A nanobody against a loop and neighboring strands of a cupin

The surface this nanobody covers is part greasy and part acidic. Strands of the cupin offer aromatic and aliphatic side chains, while the loops beside them mix valine, proline and phenylalanine with several carboxylates. A binder here has to pack against the nonpolar groups while suiting the charges among them.

Target sequence: MEELEFSERIEKPWGHELIWAKSCSGDGYVGKILFIKAGHRLSFQYHEEKEETILVKSGTLYLETEGFVDKPEKRKVIKLEPGKTFYIAPFYTHRFMAEENDVELIEVSTTQLEDVVRLEDDYGR

Starting nanobody: QLQLVESGGGLVQAGGSMRLSCAASRNIEGFLLGWHRQAPGKQRELVAKIVTIYENYADSVKGRFTISRDNTKNTVYLQMNSLKVEDTAVYYCAALKIGKKEWYWGQGTQVTVSS

The predicted pose of the binder on its target:
């Protein structure tokens, strides 16, 4: 994938994000790309208002979840190959993990970019 | 409708402890429950919240405050230890019915921490 000339880059301990689309018209939307380094993982987390859908662009994504916070399920890991999508509703627990290969995700979401409740975090945030 | 009534506030010296209670008018199982506070001239801020097995705290209170609940008594608690003057505020109990996006608030209880 070619890197977008007009994008906002945000460094993360697990890799980085590029925000490639953002609109405040109406309810608004955000498009970003997540670059997750092999052997790294994001927080185990949920959102209270933000909802998002991801598309795996490259690599194999491992998505860890316990389902919704008000009806938690046994923790499981879902394997997502390139081309697969996954919808993450508000209050749905999730963690994105890369194992042997770097992972690129395309994410579209609602505009609540700071809406993160971290339940587990490798980086102490 | 859900009614929330806070109790347990008052005056306490810095370094002291206090326990707030919030009685709900009906079953609170499955609700996201929380404590918020508002100091004079400041915006209301989250202090702690709990849903099922998950607890979350504002950075300013981590290690000092503990949220808990008793579903059989329809009550949520805030144990506040090592209190600081900065903790002085009106404390509000809050509940959210997930899926309905309906927020319920108590009337608040004053906590004053003197030096």
């Amino acid at each position: 994938m070619e890197e977008l000339e007009f994008s906002e880059r945000i460094e993360k301990p697990w890799g980085h994000e590029l925000i490639w689309a953002k609109s405040c018209s109406g309810d608004g939307y955000v498009g970003k790309i997540l670059f997750i380094k092999a052997g790294h993982r994001l927080s185990f987390q949920y959102h209270e208002e933000k909802e998002e859908t991801i598309l795996v662009k490259s690599g194999t994504l491992y998505l860890e979840t316990e389902g919704f916070v008000d009806k938690p399920e046994k923790r499981k890991v879902i394997k997502l190959e390139p081309g697969k999508t996954f919808y993450i509703a508000p209050f749905y627990t999730h963690r994105f993990m890369a194992e042997e290969n770097d992972v690129e995700l395309i994410e579209v979401s609602t505009t609540q970019l700071e809406d993160v409740v971290r339940l587990e975090d490798d980086y102490g945030r | 409708q859900l009614q929330l009534v806070e109790s347990g506030g008052g005056l306490v010296q810095a370094g002291g402890s206090m326990r707030l209670s919030c009685a709900a008018s009906r079953n609170i199982e499955g609700f996201l429950l929380g404590w918020h506070r508002q100091a004079p001239g400041k915006q209301r801020e989250l202090v702690a919240k709990i849903v099922t097995i998950y607890e979350n705290y504002a950075d300013s209170v981590k290690g000092r405050f503990t949220i808990s609940r008793d579903n059989t008594k329809n009550t949520v608690y805030l144990q506040m230890n090592s209190l600081k003057v900065e903790d002085t505020a009106v404390y509000y109990c809050a509940a959210l019915k997930i899926g309905k996006k309906e927020w319920y608030w108590g009337q608040g209880t004053q906590v004053t921490v003197s030096s």

Positions count from 1 along these sequences, not by Kabat or IMGT. All structures are predicted, and designs are ranked by a computational score, not by experiment.

At the start, the binder's CDR2 makes most of the contacts, reaching the target's Glu48, Glu66, Val117, Leu119 and the loop from Val69 to Pro72. CDR3 adds Ile98, while CDR1 only grazes the surface. Each variant below is made from the best design so far and compared with it. In the close-ups, the old side chain is gray, the new one orange and the target's residues blue.

The first edit changed Gly30 in CDR1, which barely touched the target's Asp70, to asparagine. The variant ranked far worse and had no confident pose. Glycine needs little room and allows unusual backbone angles, and either property could matter here.

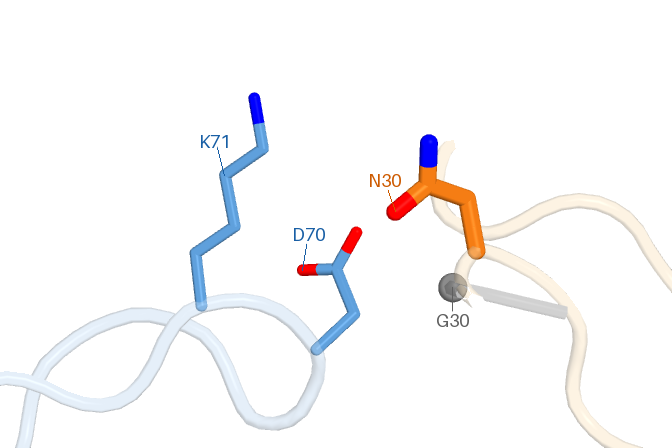
Binder Gly30 changed to asparagine, with target Asp70 and Lys71. Here and below, any dashes link polar atoms that lie close in one sampled model; the text goes by what most predictions agree on, which may be fewer bonds.

Lys49 in CDR2, which formed a salt bridge with the target's Glu48 and packed on Val117, was replaced by tryptophan. This ranked far worse, with no confident pose. Lysine offers both a nonpolar stem and a charged tip, and a bulky neutral ring probably cannot do both jobs.

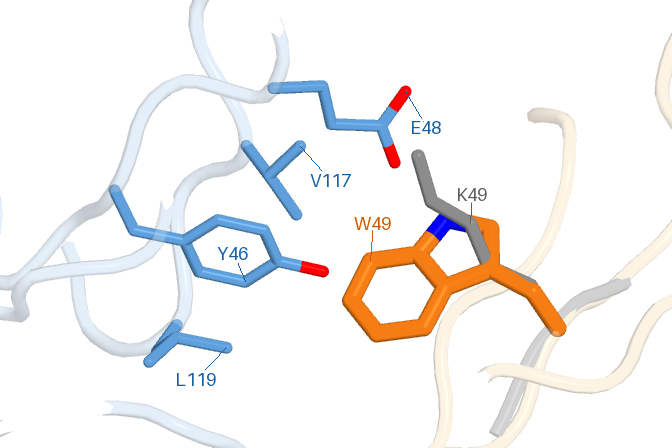
Binder Lys49 changed to tryptophan, laid onto the earlier pose, with target Tyr46, Glu48, Val117 and Leu119.

In CDR3, Ile98 packed on the target's Asp70 and Phe91. Swapping it for leucine ranked worse. Leucine reached the same two residues, so the contacts don't explain the drop, though isoleucine's branch near the backbone may fit better.

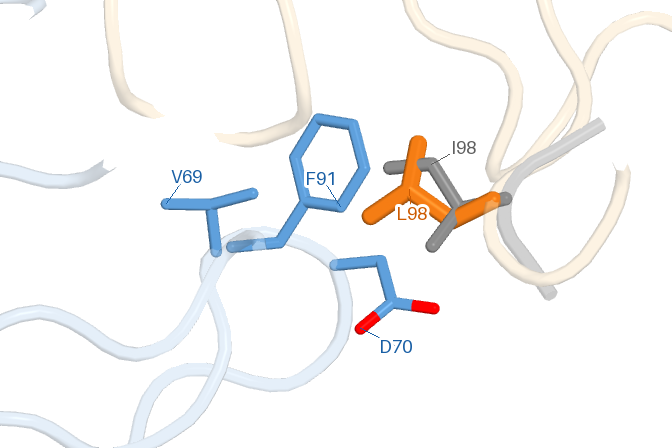
Binder Ile98 changed to leucine, with target Val69, Asp70 and Phe91.

Its neighbor Gly99, which had no steady target contact, became arginine. This ranked better and became the running best. Arg99 packed on the target's Phe68 and made a salt bridge with Asp70. The likely benefit is a long, positive side chain reaching a carboxylate the binder already packed against.

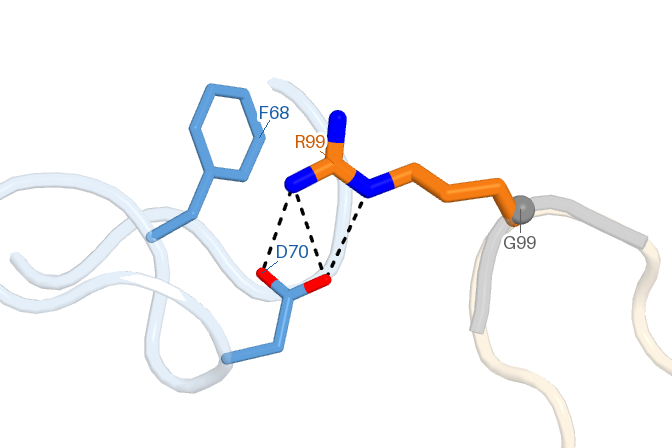
Binder Gly99 changed to arginine, with target Phe68 and Asp70.

With Arg99 in place, Ile98, still resting on the target's Asp70 and Phe91, was again changed to leucine. It ranked worse. The contacts were once more unchanged, but the repeat suggests that the preference for isoleucine holds with either neighbor.

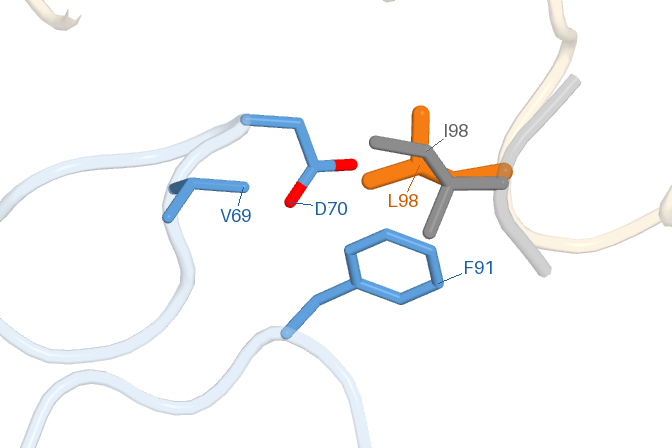
Binder Ile98 changed to leucine again, with target Val69, Asp70 and Phe91.

Leu32 in CDR1 lightly touched the target's Tyr46, Glu48 and Phe91. Changing it to glutamate ranked far worse and left no confident pose. A carboxylate would plausibly be unwelcome between two aromatic rings and another acid, so even a light contact may restrict what fits.

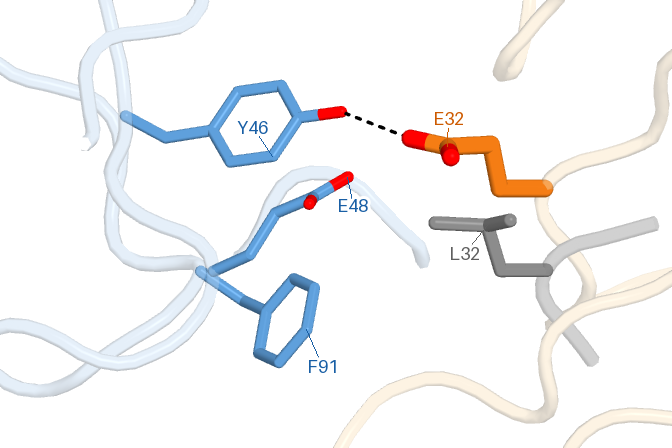
Binder Leu32 changed to glutamate, with target Tyr46, Glu48 and Phe91.

Two CDR2 edits came together: Ile53, which packed on the target's Pro72, became lysine, and Glu55, with no steady contact, became isoleucine. The pair ranked better and took the lead. Lys53 formed a salt bridge with the target's Glu66, Ile55 had no steady contact, and the binder's Asn56 gained a hydrogen bond to the backbone of the target's Arg118. The added polar contacts and the removal of an acid near an acidic patch could all help, but neither edit was tested alone.

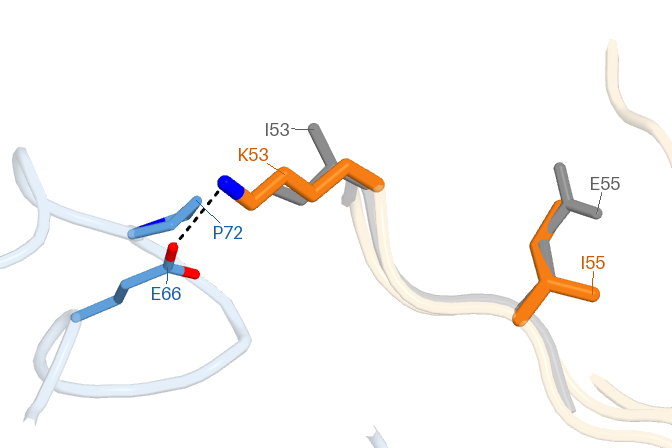
Binder Ile53 changed to lysine and Glu55 to isoleucine, with target Glu66 and Pro72.

Thr52 in CDR2 hydrogen-bonded to the backbone of the target's Val69 and packed on Asp70 and Pro72. A tyrosine in its place ranked worse. It kept the packing but lost the hydrogen bond. The binder's Asn56 also traded its bond to the target's Arg118 for packing on Val117, and the binder's Lys53 came close to the like-charged target Arg75. Tyrosine's hydroxyl probably lies too far out to replace threonine's, and its ring may disturb the surrounding loop.

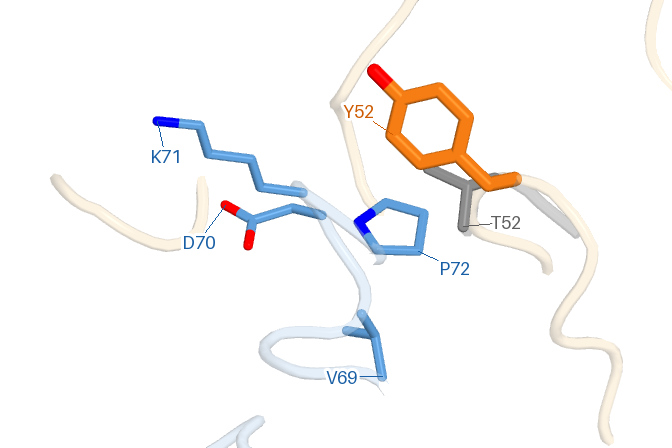
Binder Thr52 changed to tyrosine, with target Val69, Asp70, Lys71 and Pro72.

Next, the binder's Arg99, paired with the target's Asp70, was switched to glutamate. The variant ranked worse. The pose shifted, and Glu99 made a salt bridge with the target's Lys76 and a hydrogen bond to Tyr92 while sitting near the like-charged Glu73. These new partners apparently did not make up for the lost pairing, which fits a preference for positive charge beside Asp70.

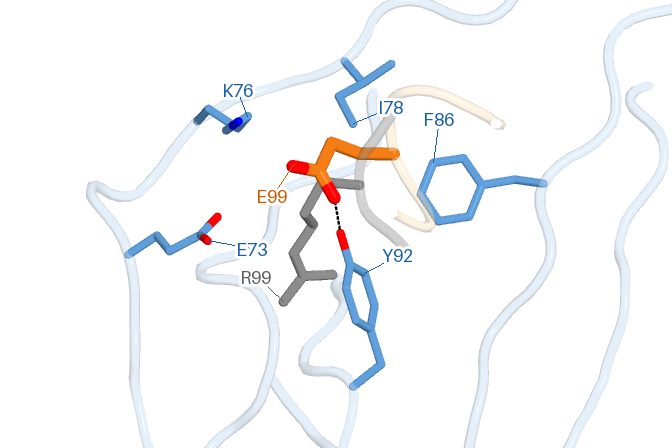
Binder Arg99 changed to glutamate, the old binder laid onto the new pose, with target Glu73, Lys76, Ile78, Phe86 and Tyr92.

Another double edit turned the binder's Thr52 into glycine and Ile98 into proline. The threonine had gripped the target's Val69, Asp70 and Pro72, and the isoleucine had packed on Asp70 and Phe91. The result ranked far worse. Pro98 kept those packing partners, but Gly52 barely touched Val69, and the binder's Tyr54 lost contact with the target's Pro72. A loosened CDR2 is a plausible cause, although proline could also have strained CDR3.

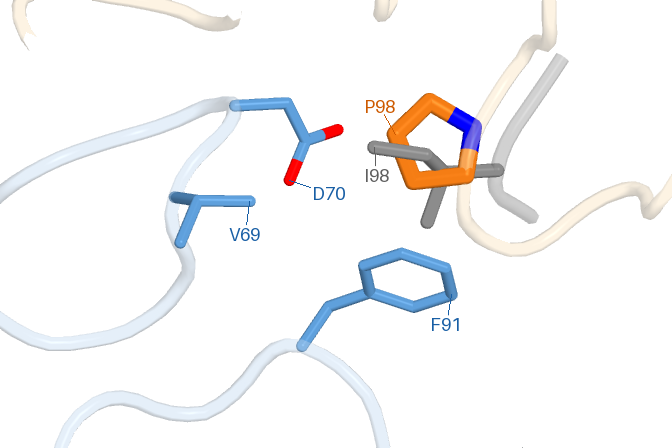
Binder Ile98 changed to proline, with target Val69, Asp70 and Phe91.

Tyr54 in CDR2 hydrogen-bonded to the target's Glu66 and packed on Val69, Pro72 and Leu119. Isoleucine here ranked far worse, with no confident pose. It is nonpolar, but it has no hydroxyl and probably lacks the reach to span those partners.

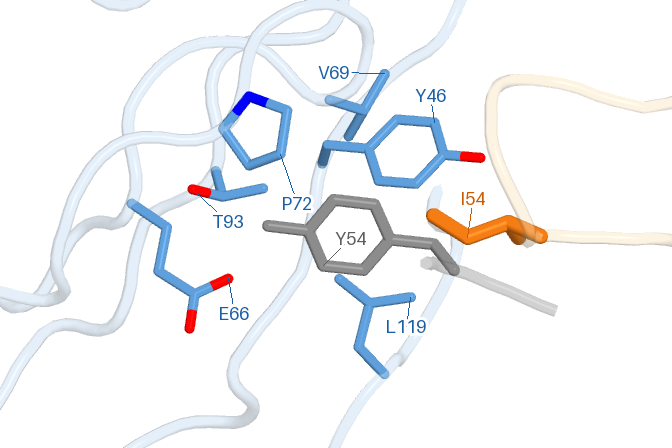
Binder Tyr54 changed to isoleucine, with target Tyr46, Glu66, Val69, Pro72, Thr93 and Leu119.

The binder's Leu32, grazing the target's Tyr46, Glu48 and Phe91, became tryptophan, while Lys101 in CDR3, barely touching the target's Pro90, became serine. Together they ranked far worse and gave no confident pose. Tryptophan may crowd a space suited to leucine, but its effect cannot be separated from the loss of the lysine.

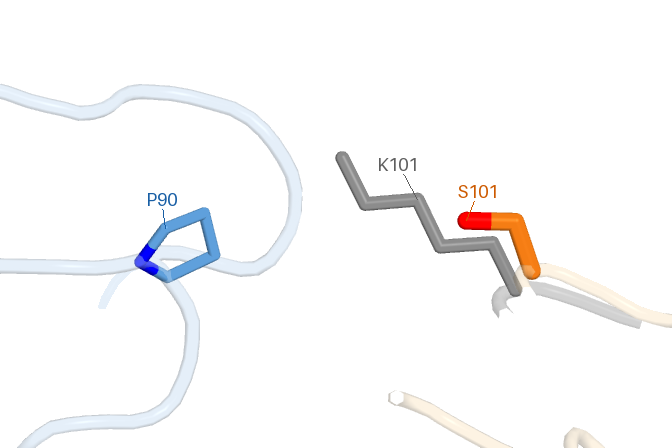
Binder Lys101 changed to serine, laid onto the earlier pose, with target Pro90.

The binder's Gly30, at the fringe of the target's Asp70, was then changed to arginine. This ranked far worse, again without a confident pose. A charge complementary to Asp70 did no more to preserve the pose than neutral asparagine had, which points toward limited space or backbone shape.

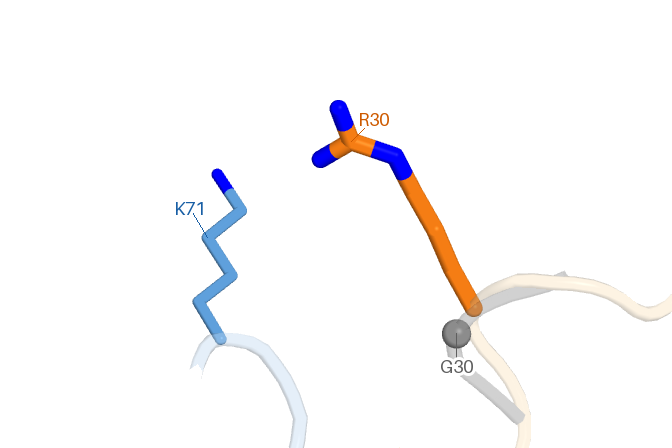
Binder Gly30 changed to arginine, laid onto the earlier pose, with target Lys71.

In CDR2, Val51 packed on the target's Val69 and Asp70, beside Thr52 and its hydrogen bond to the Val69 backbone. Changing them to tyrosine and valine, respectively, ranked far worse. No confident pose emerged. The pair adds bulk at one position and removes a hydroxyl at the other, and either could be responsible.

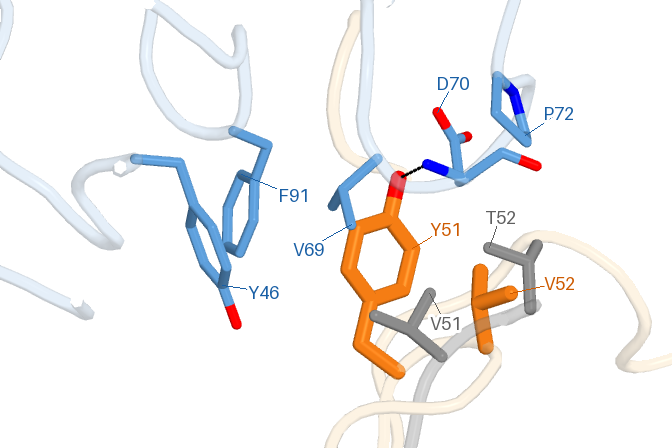
Binder Val51 changed to tyrosine and Thr52 to valine, with target Tyr46, Val69, Asp70, Pro72 and Phe91.

The binder's Tyr54, bonded to the target's Glu66 and packed among Val69, Pro72 and Leu119, was replaced by arginine. It ranked far worse and had no confident pose. Arginine could in principle pair with Glu66, just as isoleucine could pack, but the site seems to want a ring and a hydroxyl together.

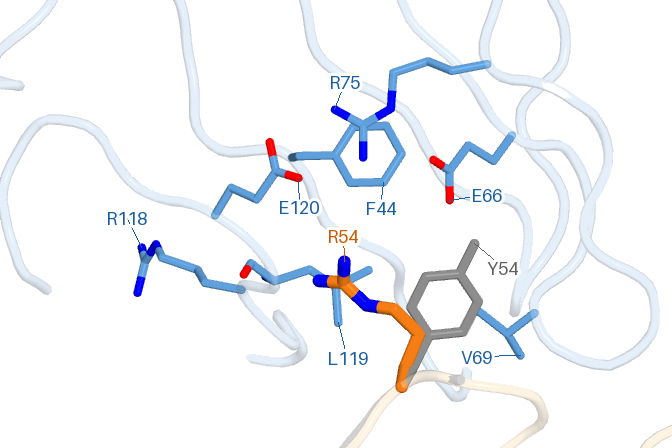
Binder Tyr54 changed to arginine, laid onto the earlier pose, with target Phe44, Glu66, Val69, Arg75, Arg118, Leu119 and Glu120.

The binder's Val51, resting on the target's Val69 and Asp70, was changed on its own to phenylalanine. This ranked far worse, with no confident pose. An aromatic ring here was enough to upset the prediction with Thr52 intact, suggesting there is room only for a small side chain.

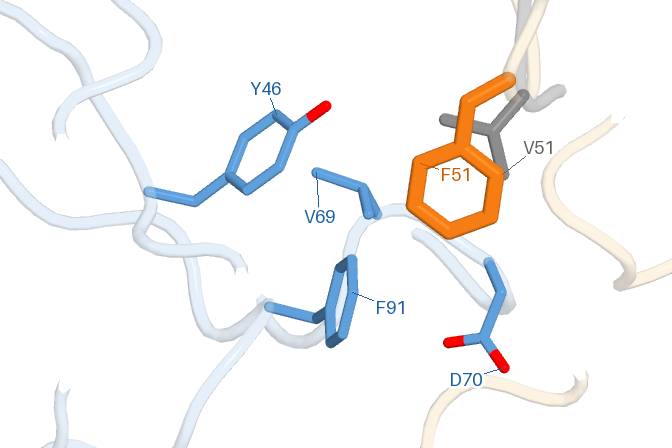
Binder Val51 changed to phenylalanine, with target Tyr46, Val69, Asp70 and Phe91.

Lys97 in CDR3, which had no steady target contact, became glutamate. The variant ranked better and became the new best. Glu97 had no steady contact either, so the contacts don't explain the result. An effect on the shape of CDR3 is possible.

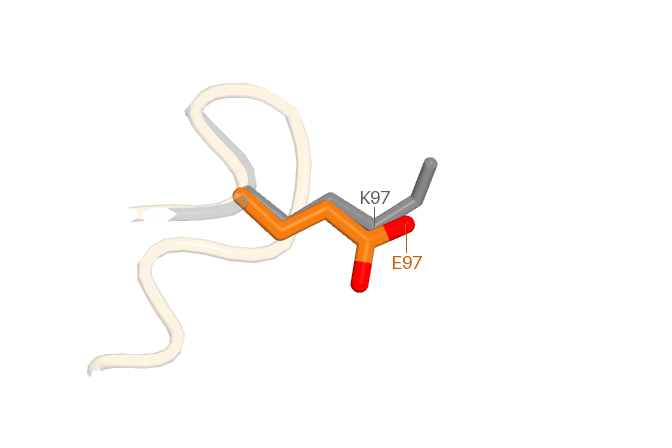
Binder Lys97 changed to glutamate, with no target residue close enough to draw.

That variant is the overall best. It ranked far better than the start and has a confident predicted interface, carrying Lys53, Ile55, Glu97 and Arg99 as its changes.

Final nanobody: QLQLVESGGGLVQAGGSMRLSCAASRNIEGFLLGWHRQAPGKQRELVAKIVTKYINYADSVKGRFTISRDNTKNTVYLQMNSLKVEDTAVYYCAALEIRKKEWYWGQGTQVTVSS

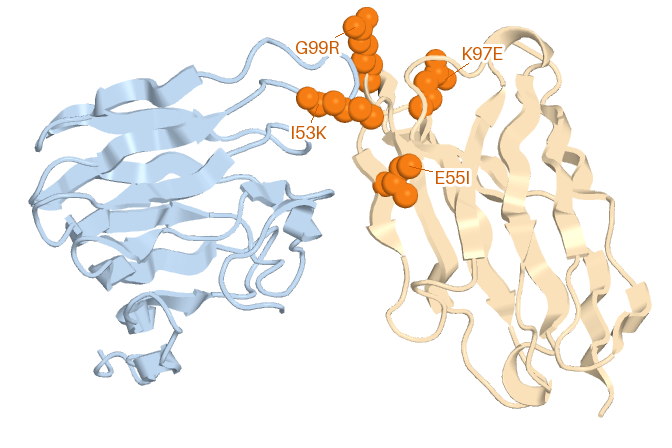
The whole final complex, with the target pale blue, the binder pale orange and the side chains that differ from the start as orange spheres.

Against this target, the predictions favor a closely fitted CDR2. The binder needs a small nonpolar Val51 against the target's Val69 and Asp70, a short hydroxyl at Thr52 for the Val69 backbone, and Tyr54 to link Glu66 with the nonpolar patch of Val69, Pro72 and Leu119. The binder's Asn56 adds a hydrogen bond to the backbone of the target's Arg118. In CDR3, Leu96 and Ile98 cover the target's Phe91, with isoleucine preferred over leucine at 98.

Around that core, the best design sets positive side chains against three target acids: Lys49 with Glu48, Lys53 with Glu66 and Arg99 with Asp70. The preference is local, since glutamate outranked lysine at binder position 97, which has no steady contact. The predictions favor keeping Gly30 and Leu32 in CDR1, and avoiding aromatic rings at binder positions 49, 51 and 52, acids at 32 and 99, and the loss of tyrosine at 54.